Q: The target is a galectin from placental mammals: VEATQPIQVGMSIYIQGVASEHMKRFFVNFEVGHGQGADVAFHFNPRFDGWDKVVLNSKQNGSWGNEERKMSMPFRKGAAFELVFMVLTEHFKVYANGQHLFDFSHRFSAFQRVDLVEIHGDVTLSYVQI

The starting minibinder is: MSVSYLALELEDGRRYYIRRSASGRLEVYDSRGRLVSSRDLDPDLASEAIEEIRRNRPDVEIRVIAVVTERAFEALLRRARQ

Here is the predicted structure of the unmutated complex.
């Protein structure tokens, strides 16, 4: 397998895992610059510690942008999941468990320079593919 | 396609940097960027690395960072070696 390029239009990021029985939050970050202060082209953040929601945002020059909040919650505590992010010209297209959730419009051109995909939180991963 | 470059951070602060060499071997580097393991592995890189850590540290939460480019992976190793 040869993963020698930043994320490009037409690529998909495929994640499989299990949500913790005690899940509060997890996130997936598409990051540029691989270090402290890295920009986040797309922050995908399911939350159960309040109203169930999925929070979407971006971070540029250390500052978070405007949150987009989605009330659809495809994840269940203790359950296995599949999560797919498709990188398209105008947006990231997101699927969970085979179902289209939403699209997140690109906020800045740096999305094509994404070189890290970070997954963190109350999940256990079994498979990641770019 | 599996990932070719991976960074893992354990909840106790330890970090591993993992890549598949041109020969197909799995190379594991420690928190200081030193090569500490090299194995022949056929399965998906992320799955194999996670399983190996879980065999040795089954109670530790693992943060998974899929590194997309060799340039980004090498930058992480250089920072670890400082």
């Amino acid at each position: 397998v040869e993963a020698t390029q930043p994320i490009q239009v037409g690529m998909s990021i495929y994640i499989q895992g299990v949500a913790s029985e005690h899940m509060k939050r997890f996130f997936v970050n598409f990051e540029v610059g691989h270090g402290q202060g890295a920009d986040v082209a797309f922050h995908f953040n399911p939350r159960f510690d309040g109203w169930d929601k999925v929070v979407l945002n971006s971070k540029q020059n250390g500052s978070w942008g405007n949150e987009e909040r989605k009330m659809s919650m495809p994840f269940r505590k203790g359950a296995a999941f599949e999560l797919v992010f498709m990188v398209l010209t105008e947006h990231f297209k997101v699927y969970a468990n085979g179902q289209h959730l939403f699209d997140f419009s690109h906020r800045f051109s740096a999305f094509q320079r994404v070189d890290l995909v970070e997954i963190h939180g109350d999940v256990t991963l079994s498979y990641v593919q770019i | 396609m599996s990932v070719s470059y991976l960074a893992l951070e354990l909840e106790d602060g330890r970090r591993y940097y993992i890549r598949r060499s041109a020969s197909g071997r799995l190379e594991v580097y420690d928190s200081r960027g030193r090569l500490v393991s090299s194995r022949d592995l056929d399965p998906d890189l992320a799955s194999e690395a996670i399983e190996e850590i879980r065999r040795n540290r089954p109670d530790v939460e693992i943060r998974v960072i899929a590194v997309v480019t060799e340039r980004a992976f090498e930058a992480l190793l250089r920072r670890a070696r400082q």

A: All structures and binding outcomes here are computed, not measured.

Q: How do the binder mutations V3E and I65V affect recognition of the target?

A: Predicted recognition suffers badly. V3 lay against target V128, and I65 against target L116 and E118; this candidate has no reliable placement at all. Adding charge and trimming a side chain could each weaken hydrophobic contact.

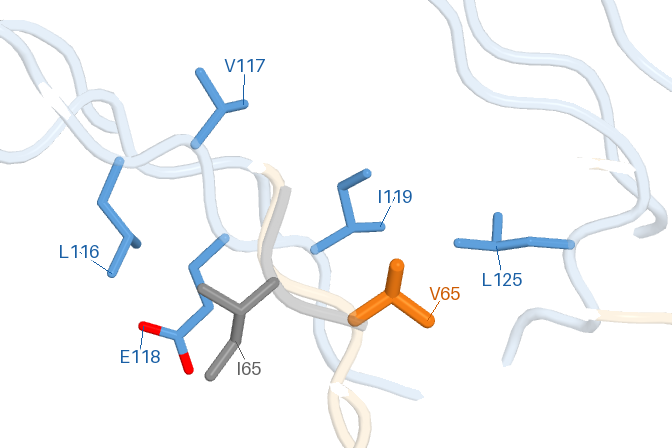
I65V near target L116 and E118, with the old side chain gray, the new one orange and target residues blue. These views use one predicted model apiece and draw its polar contacts as dashes; the text goes by what most predictions agree on, which may be fewer bonds.

Q: Do A46F and V68M make it bind better?

A: Yes, predicted binding rises sharply, making this the baseline. On the binder's first helix, A46 only grazed target V128, whereas F46 spreads across L125 through V128. Position 68, on the binder's fifth strand, trades target P6, I7 and D115 for L116. The binder also repositions, with its I65 replacing V64 as backbone partner to target I119, so credit is hard to divide.

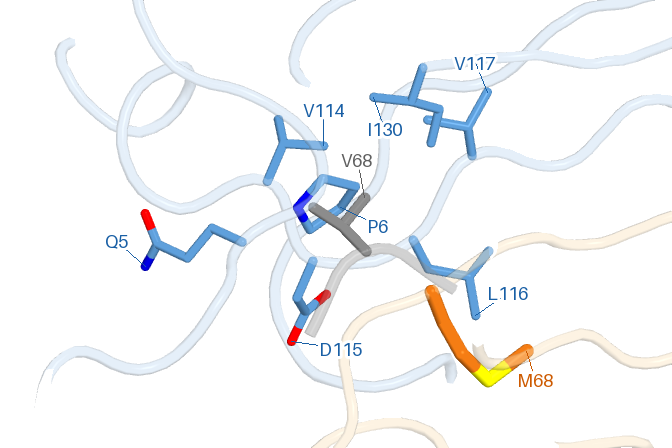
V68M with target P6, D115 and L116.

Q: If I introduce R63T and V67F, does binding go down?

A: No, it is predicted to go up, and both mutations stay. R63 hardly met the target, while T63 forms a backbone hydrogen bond with target G121. F67 keeps valine's backbone bond to target V117 and contacts with V128 and I130, adding packing against I13, V117 and I119. The ring probably fills a hydrophobic pocket.

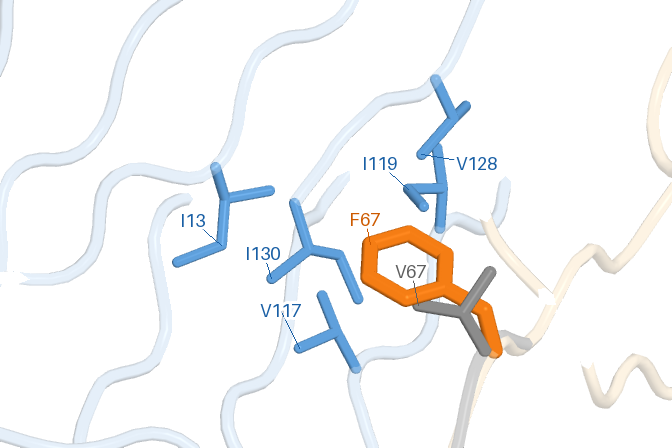
V67F among target I13, V117, I119, V128 and I130.

Q: Is binding better after S47A and F67M, or not?

A: It is predicted to be much worse. Position 47 loses only a faint touch on target S126, but M67 gives up target I13, I119 and I130. Flexible methionine may fill the pocket poorly, though its effect is not isolated.

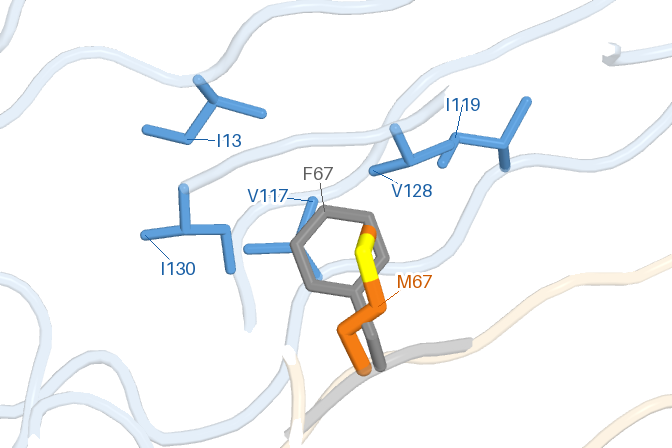
F67M with target I13, V117, I119, V128 and I130.

Q: Were the binder to carry F46Y, how would it fare?

A: Likely far worse than the baseline. Y46 hydrogen-bonds to the backbone of target L125 and still lies against that residue, but loses S126, Y127 and V128. Accommodating the hydroxyl seems to pull the ring off its broad footing.

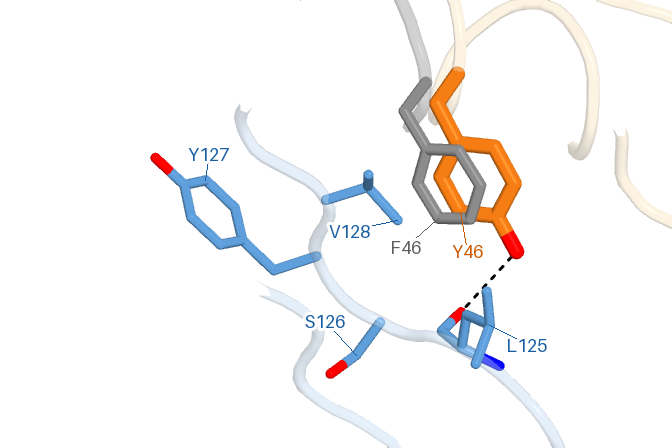
F46Y beside target L125 through V128.

Q: Does I65Y sacrifice binding strength?

A: No, predicted strength improves, and Y65 joins the baseline. It retains isoleucine's backbone bond to target I119 and packing against L125, and adds a hydrogen bond to L125's backbone. Here tyrosine apparently reaches a polar partner without surrendering anything.

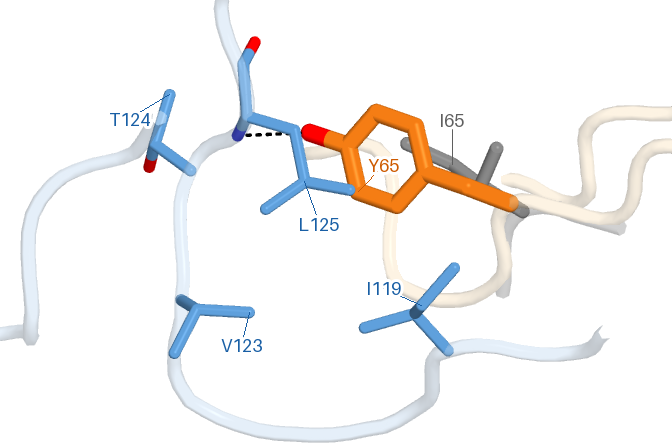
I65Y with target I119 and L125.

Q: What does V64A do to recognition?

A: It looks essentially the same in the predictions, so V64 stays. Valine on this strand touches target E118 and H120, and alanine only H120, suggesting that the E118 contact matters little.

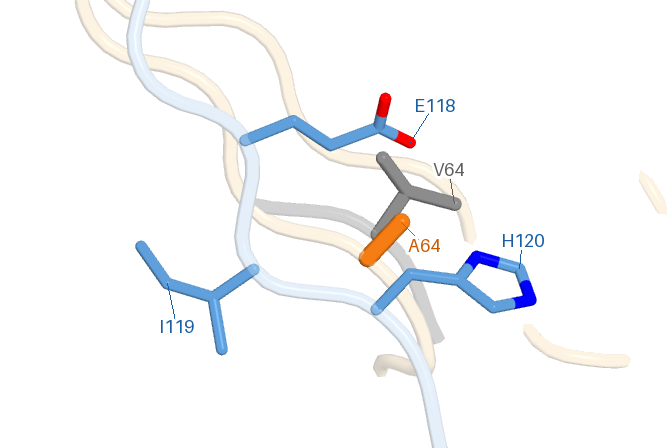
V64A beside target E118 and H120.

Q: Do R54L and Y65Q improve binding?

A: No, modelled binding is far worse. Binder R54 and Y65 each hydrogen-bonded to the backbone of target L125, and both bonds vanish. Leucine's side chain cannot make one, and glutamine, though still against L125, may be too short.

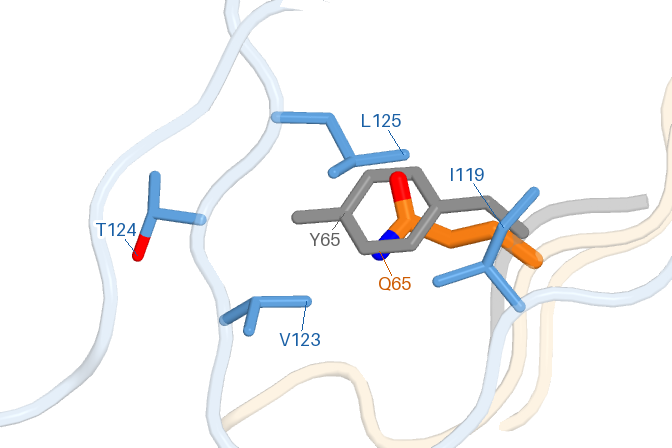
Y65Q with target I119 and L125.

Q: With F46L and M68D, does binding go down?

A: Yes, it is predicted to drop steeply. F46 covered target L125 through V128 and M68 met L116, but the candidate finds no dependable position. Losing the ring or putting a charge beside leucine could be responsible.

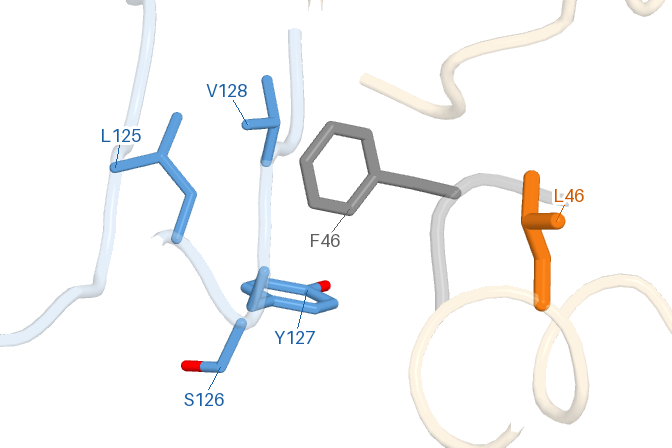
F46L, laid onto the earlier design's pose, with target L125 through V128.

Q: Is binding better after Y65N and T69Y?

A: No, much worse by prediction. Y65 engaged target I119 and L125, while T69, just past the strand, touched target T4 and paired backbones with D115. With no trustworthy arrangement for this candidate, contacts cannot show which mutation hurts.

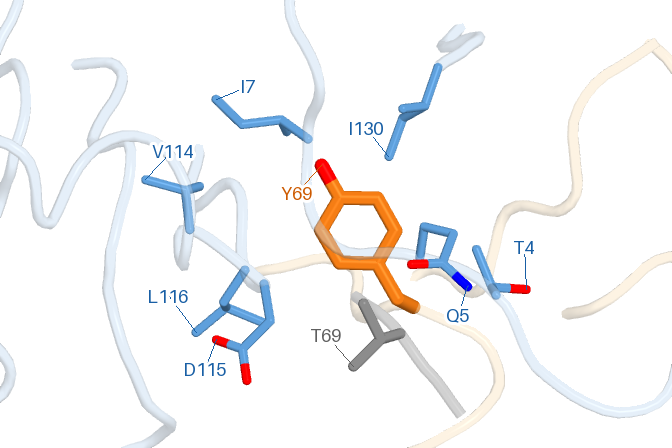
T69Y near target T4, Q5 and D115.

Q: How would a binder with A22R and F67Y fare?

A: Likely far below the baseline. Loop position 22 goes from no steady contact to brushing target V1. Y67 leaves the pocket for target L116, and the binder shifts, losing its T63 bond to target G121.

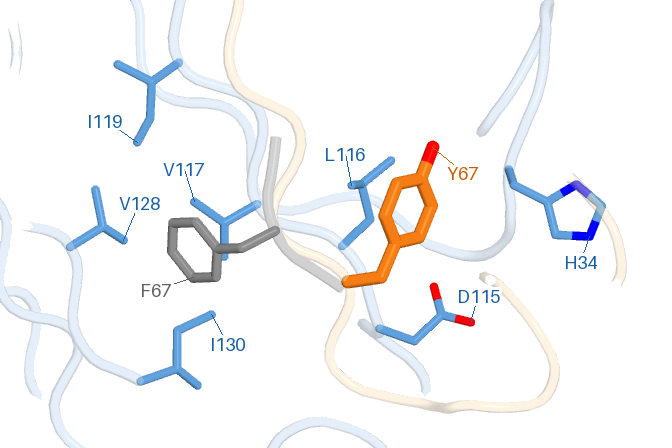
F67Y with target L116, V117, I119, V128 and I130.

Q: Does F67Y alone sacrifice strength?

A: Yes, a great deal of predicted strength. Y67 keeps target V117 and I130 but loses I13, I119 and V128, instead hydrogen-bonding to the backbone of Q5, P6 and I7. Binder F46 also loses part of its footing. The hydrophobic pocket probably cannot accommodate a hydroxyl.

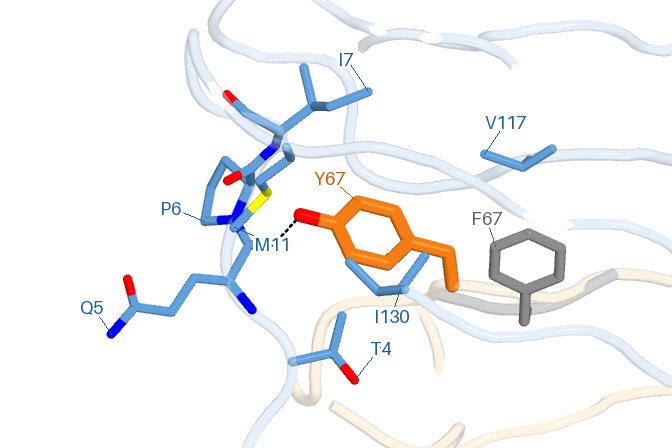
F67Y with target T4 through I7, V117 and I130.

Q: How do I50V and E61K affect recognition?

A: Predicted recognition improves, and both enter the baseline. Helix position 50 only skims target L125 either way, and loop position 61 loses a faint touch on target T124. Binder V3 gains target I130, but the contacts do not really explain the improvement.

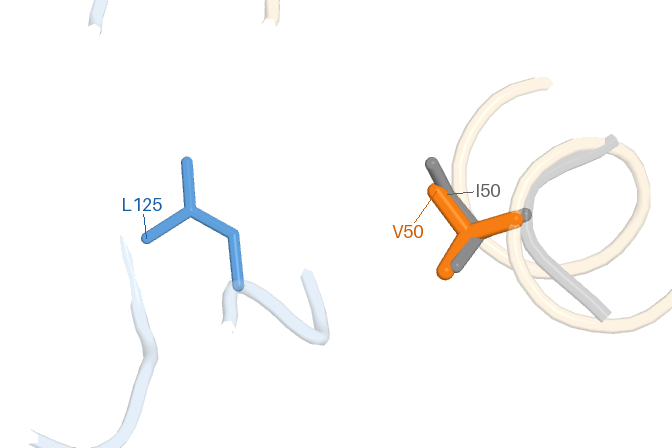
I50V beside target L125.

Q: Do V3F and R54M make it bind better?

A: No, it is expected to bind worse. Near the binder's N-terminus, F3 extends valine's contact with target I130 to P6, I7 and V114 through V117. Yet M54 loses arginine's bond to target L125, binder M1 releases target I130, and binder F46 loses target V128. The added packing apparently fails to compensate.

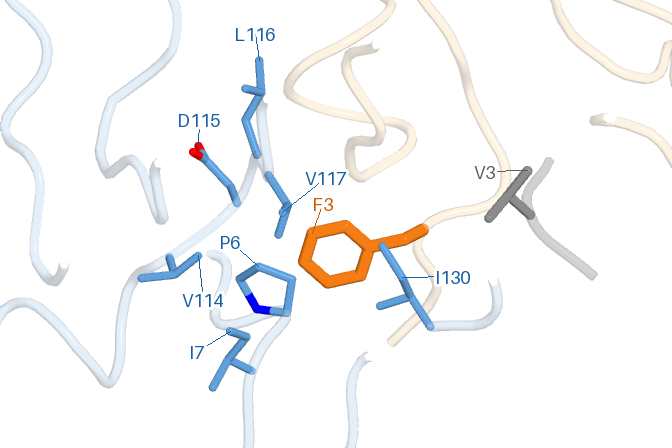
V3F, with the old binder laid onto the new pose, near target P6, I7, V114 through V117 and I130.

Q: If I introduce Y65S, does binding go down?

A: Yes, predicted binding falls sharply. Serine merely brushes target V117 and E118, losing both the L125 contacts and the backbone pairing with I119. A hydroxyl alone seems insufficient without the ring's reach and bulk.

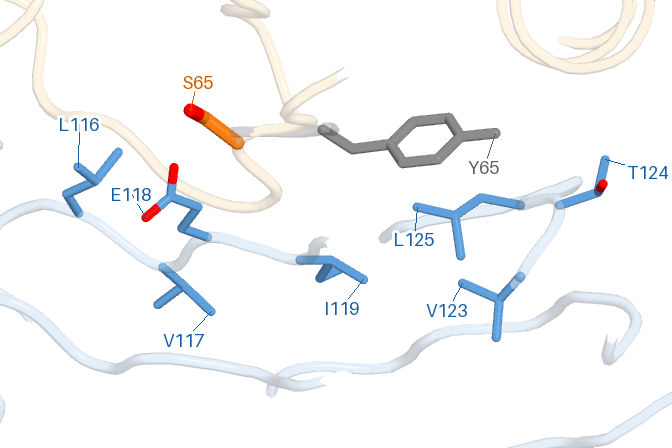
Y65S with target V117, E118, I119 and L125.

Q: Is binding better after F46V and S47R, or not?

A: Not better; it is predicted to be worse. V46 retains target L125 and V128 but loses S126 and Y127, and R47 forfeits the bond serine makes in this baseline to target S126's backbone. A new salt bridge from binder K61 to target D122 does not appear to offset this.

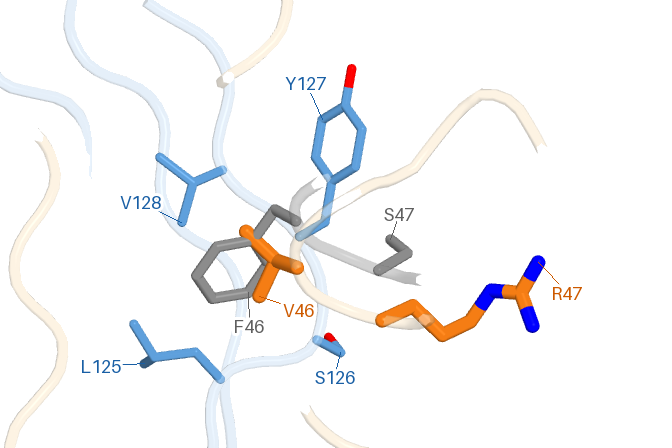
F46V and S47R along target L125 through V128.

Q: Were the binder to carry F46A, how would it do?

A: Likely far worse than the baseline. Alanine holds none of phenylalanine's contacts with target L125 through V128, and binder R54 loses its bond to target L125. The ring seems to anchor the helix.

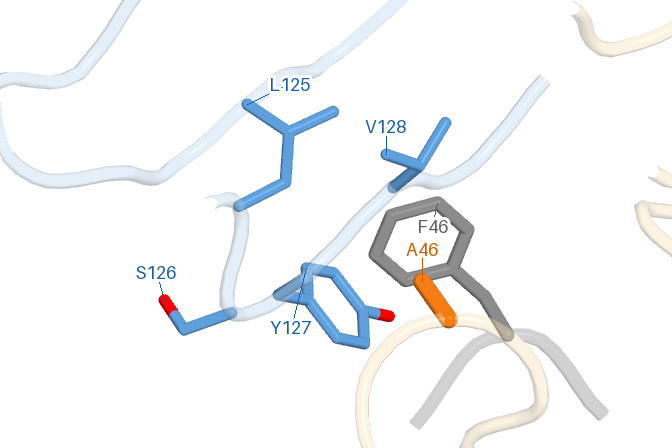
F46A beside target L125 through V128.

Q: Does M68K sacrifice binding strength?

A: Yes, the predicted loss is large. Methionine rested on target L116, and with lysine no convincing complex emerges. The two are similar in length, so charge at this hydrophobic contact is the probable cause.

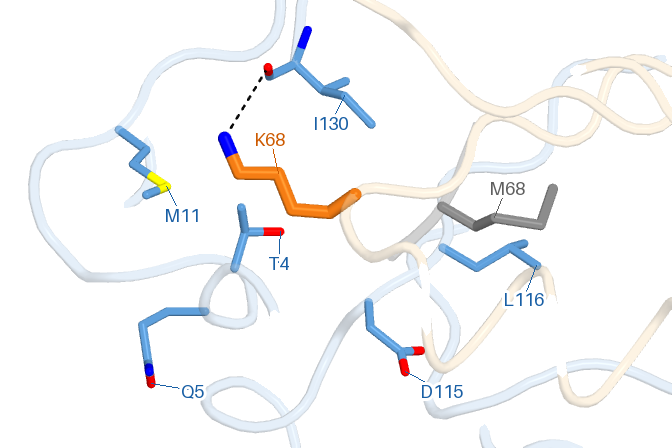
M68K near target D115 and L116.

Q: Which design comes out best?

A: The one carrying A46F, I50V, E61K, R63T, I65Y, V67F and M68 from V68M. It has a confidently modelled interface and is predicted to bind far better than the start: MSVSYLALELEDGRRYYIRRSASGRLEVYDSRGRLVSSRDLDPDLFSEAVEEIRRNRPDVKITVYAFMTERAFEALLRRARQ

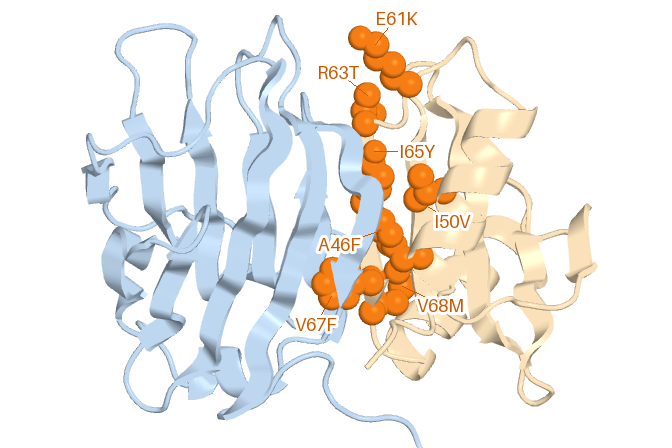
The final complex, with the target pale blue, the binder pale orange and side chains that differ from the start as orange spheres.

Q: What does this target want from a binder?

A: The predictions favor a strand paired with the target's backbone, with binder positions 63, 65, 67 and 69 bonded to target G121, I119, V117 and D115. Along it, they favor phenylalanine at 67 in the pocket of target I13, V117, I119, V128 and I130, tyrosine at 65 reaching target L125, and methionine at 68 against target L116. Position 64 tolerates alanine.

On the helix, they favor phenylalanine at 46 across target L125 through V128. Binder S47 and R54 add bonds to that stretch's backbone, though neither is changed on its own.

They disfavor smaller side chains at 46, 65 and 67, and charge at 68, although some of those mutations appear only in pairs. They also disfavor tyrosine at 46 or 67: a new hydrogen bond seems to help when existing packing survives, and not when it displaces the ring.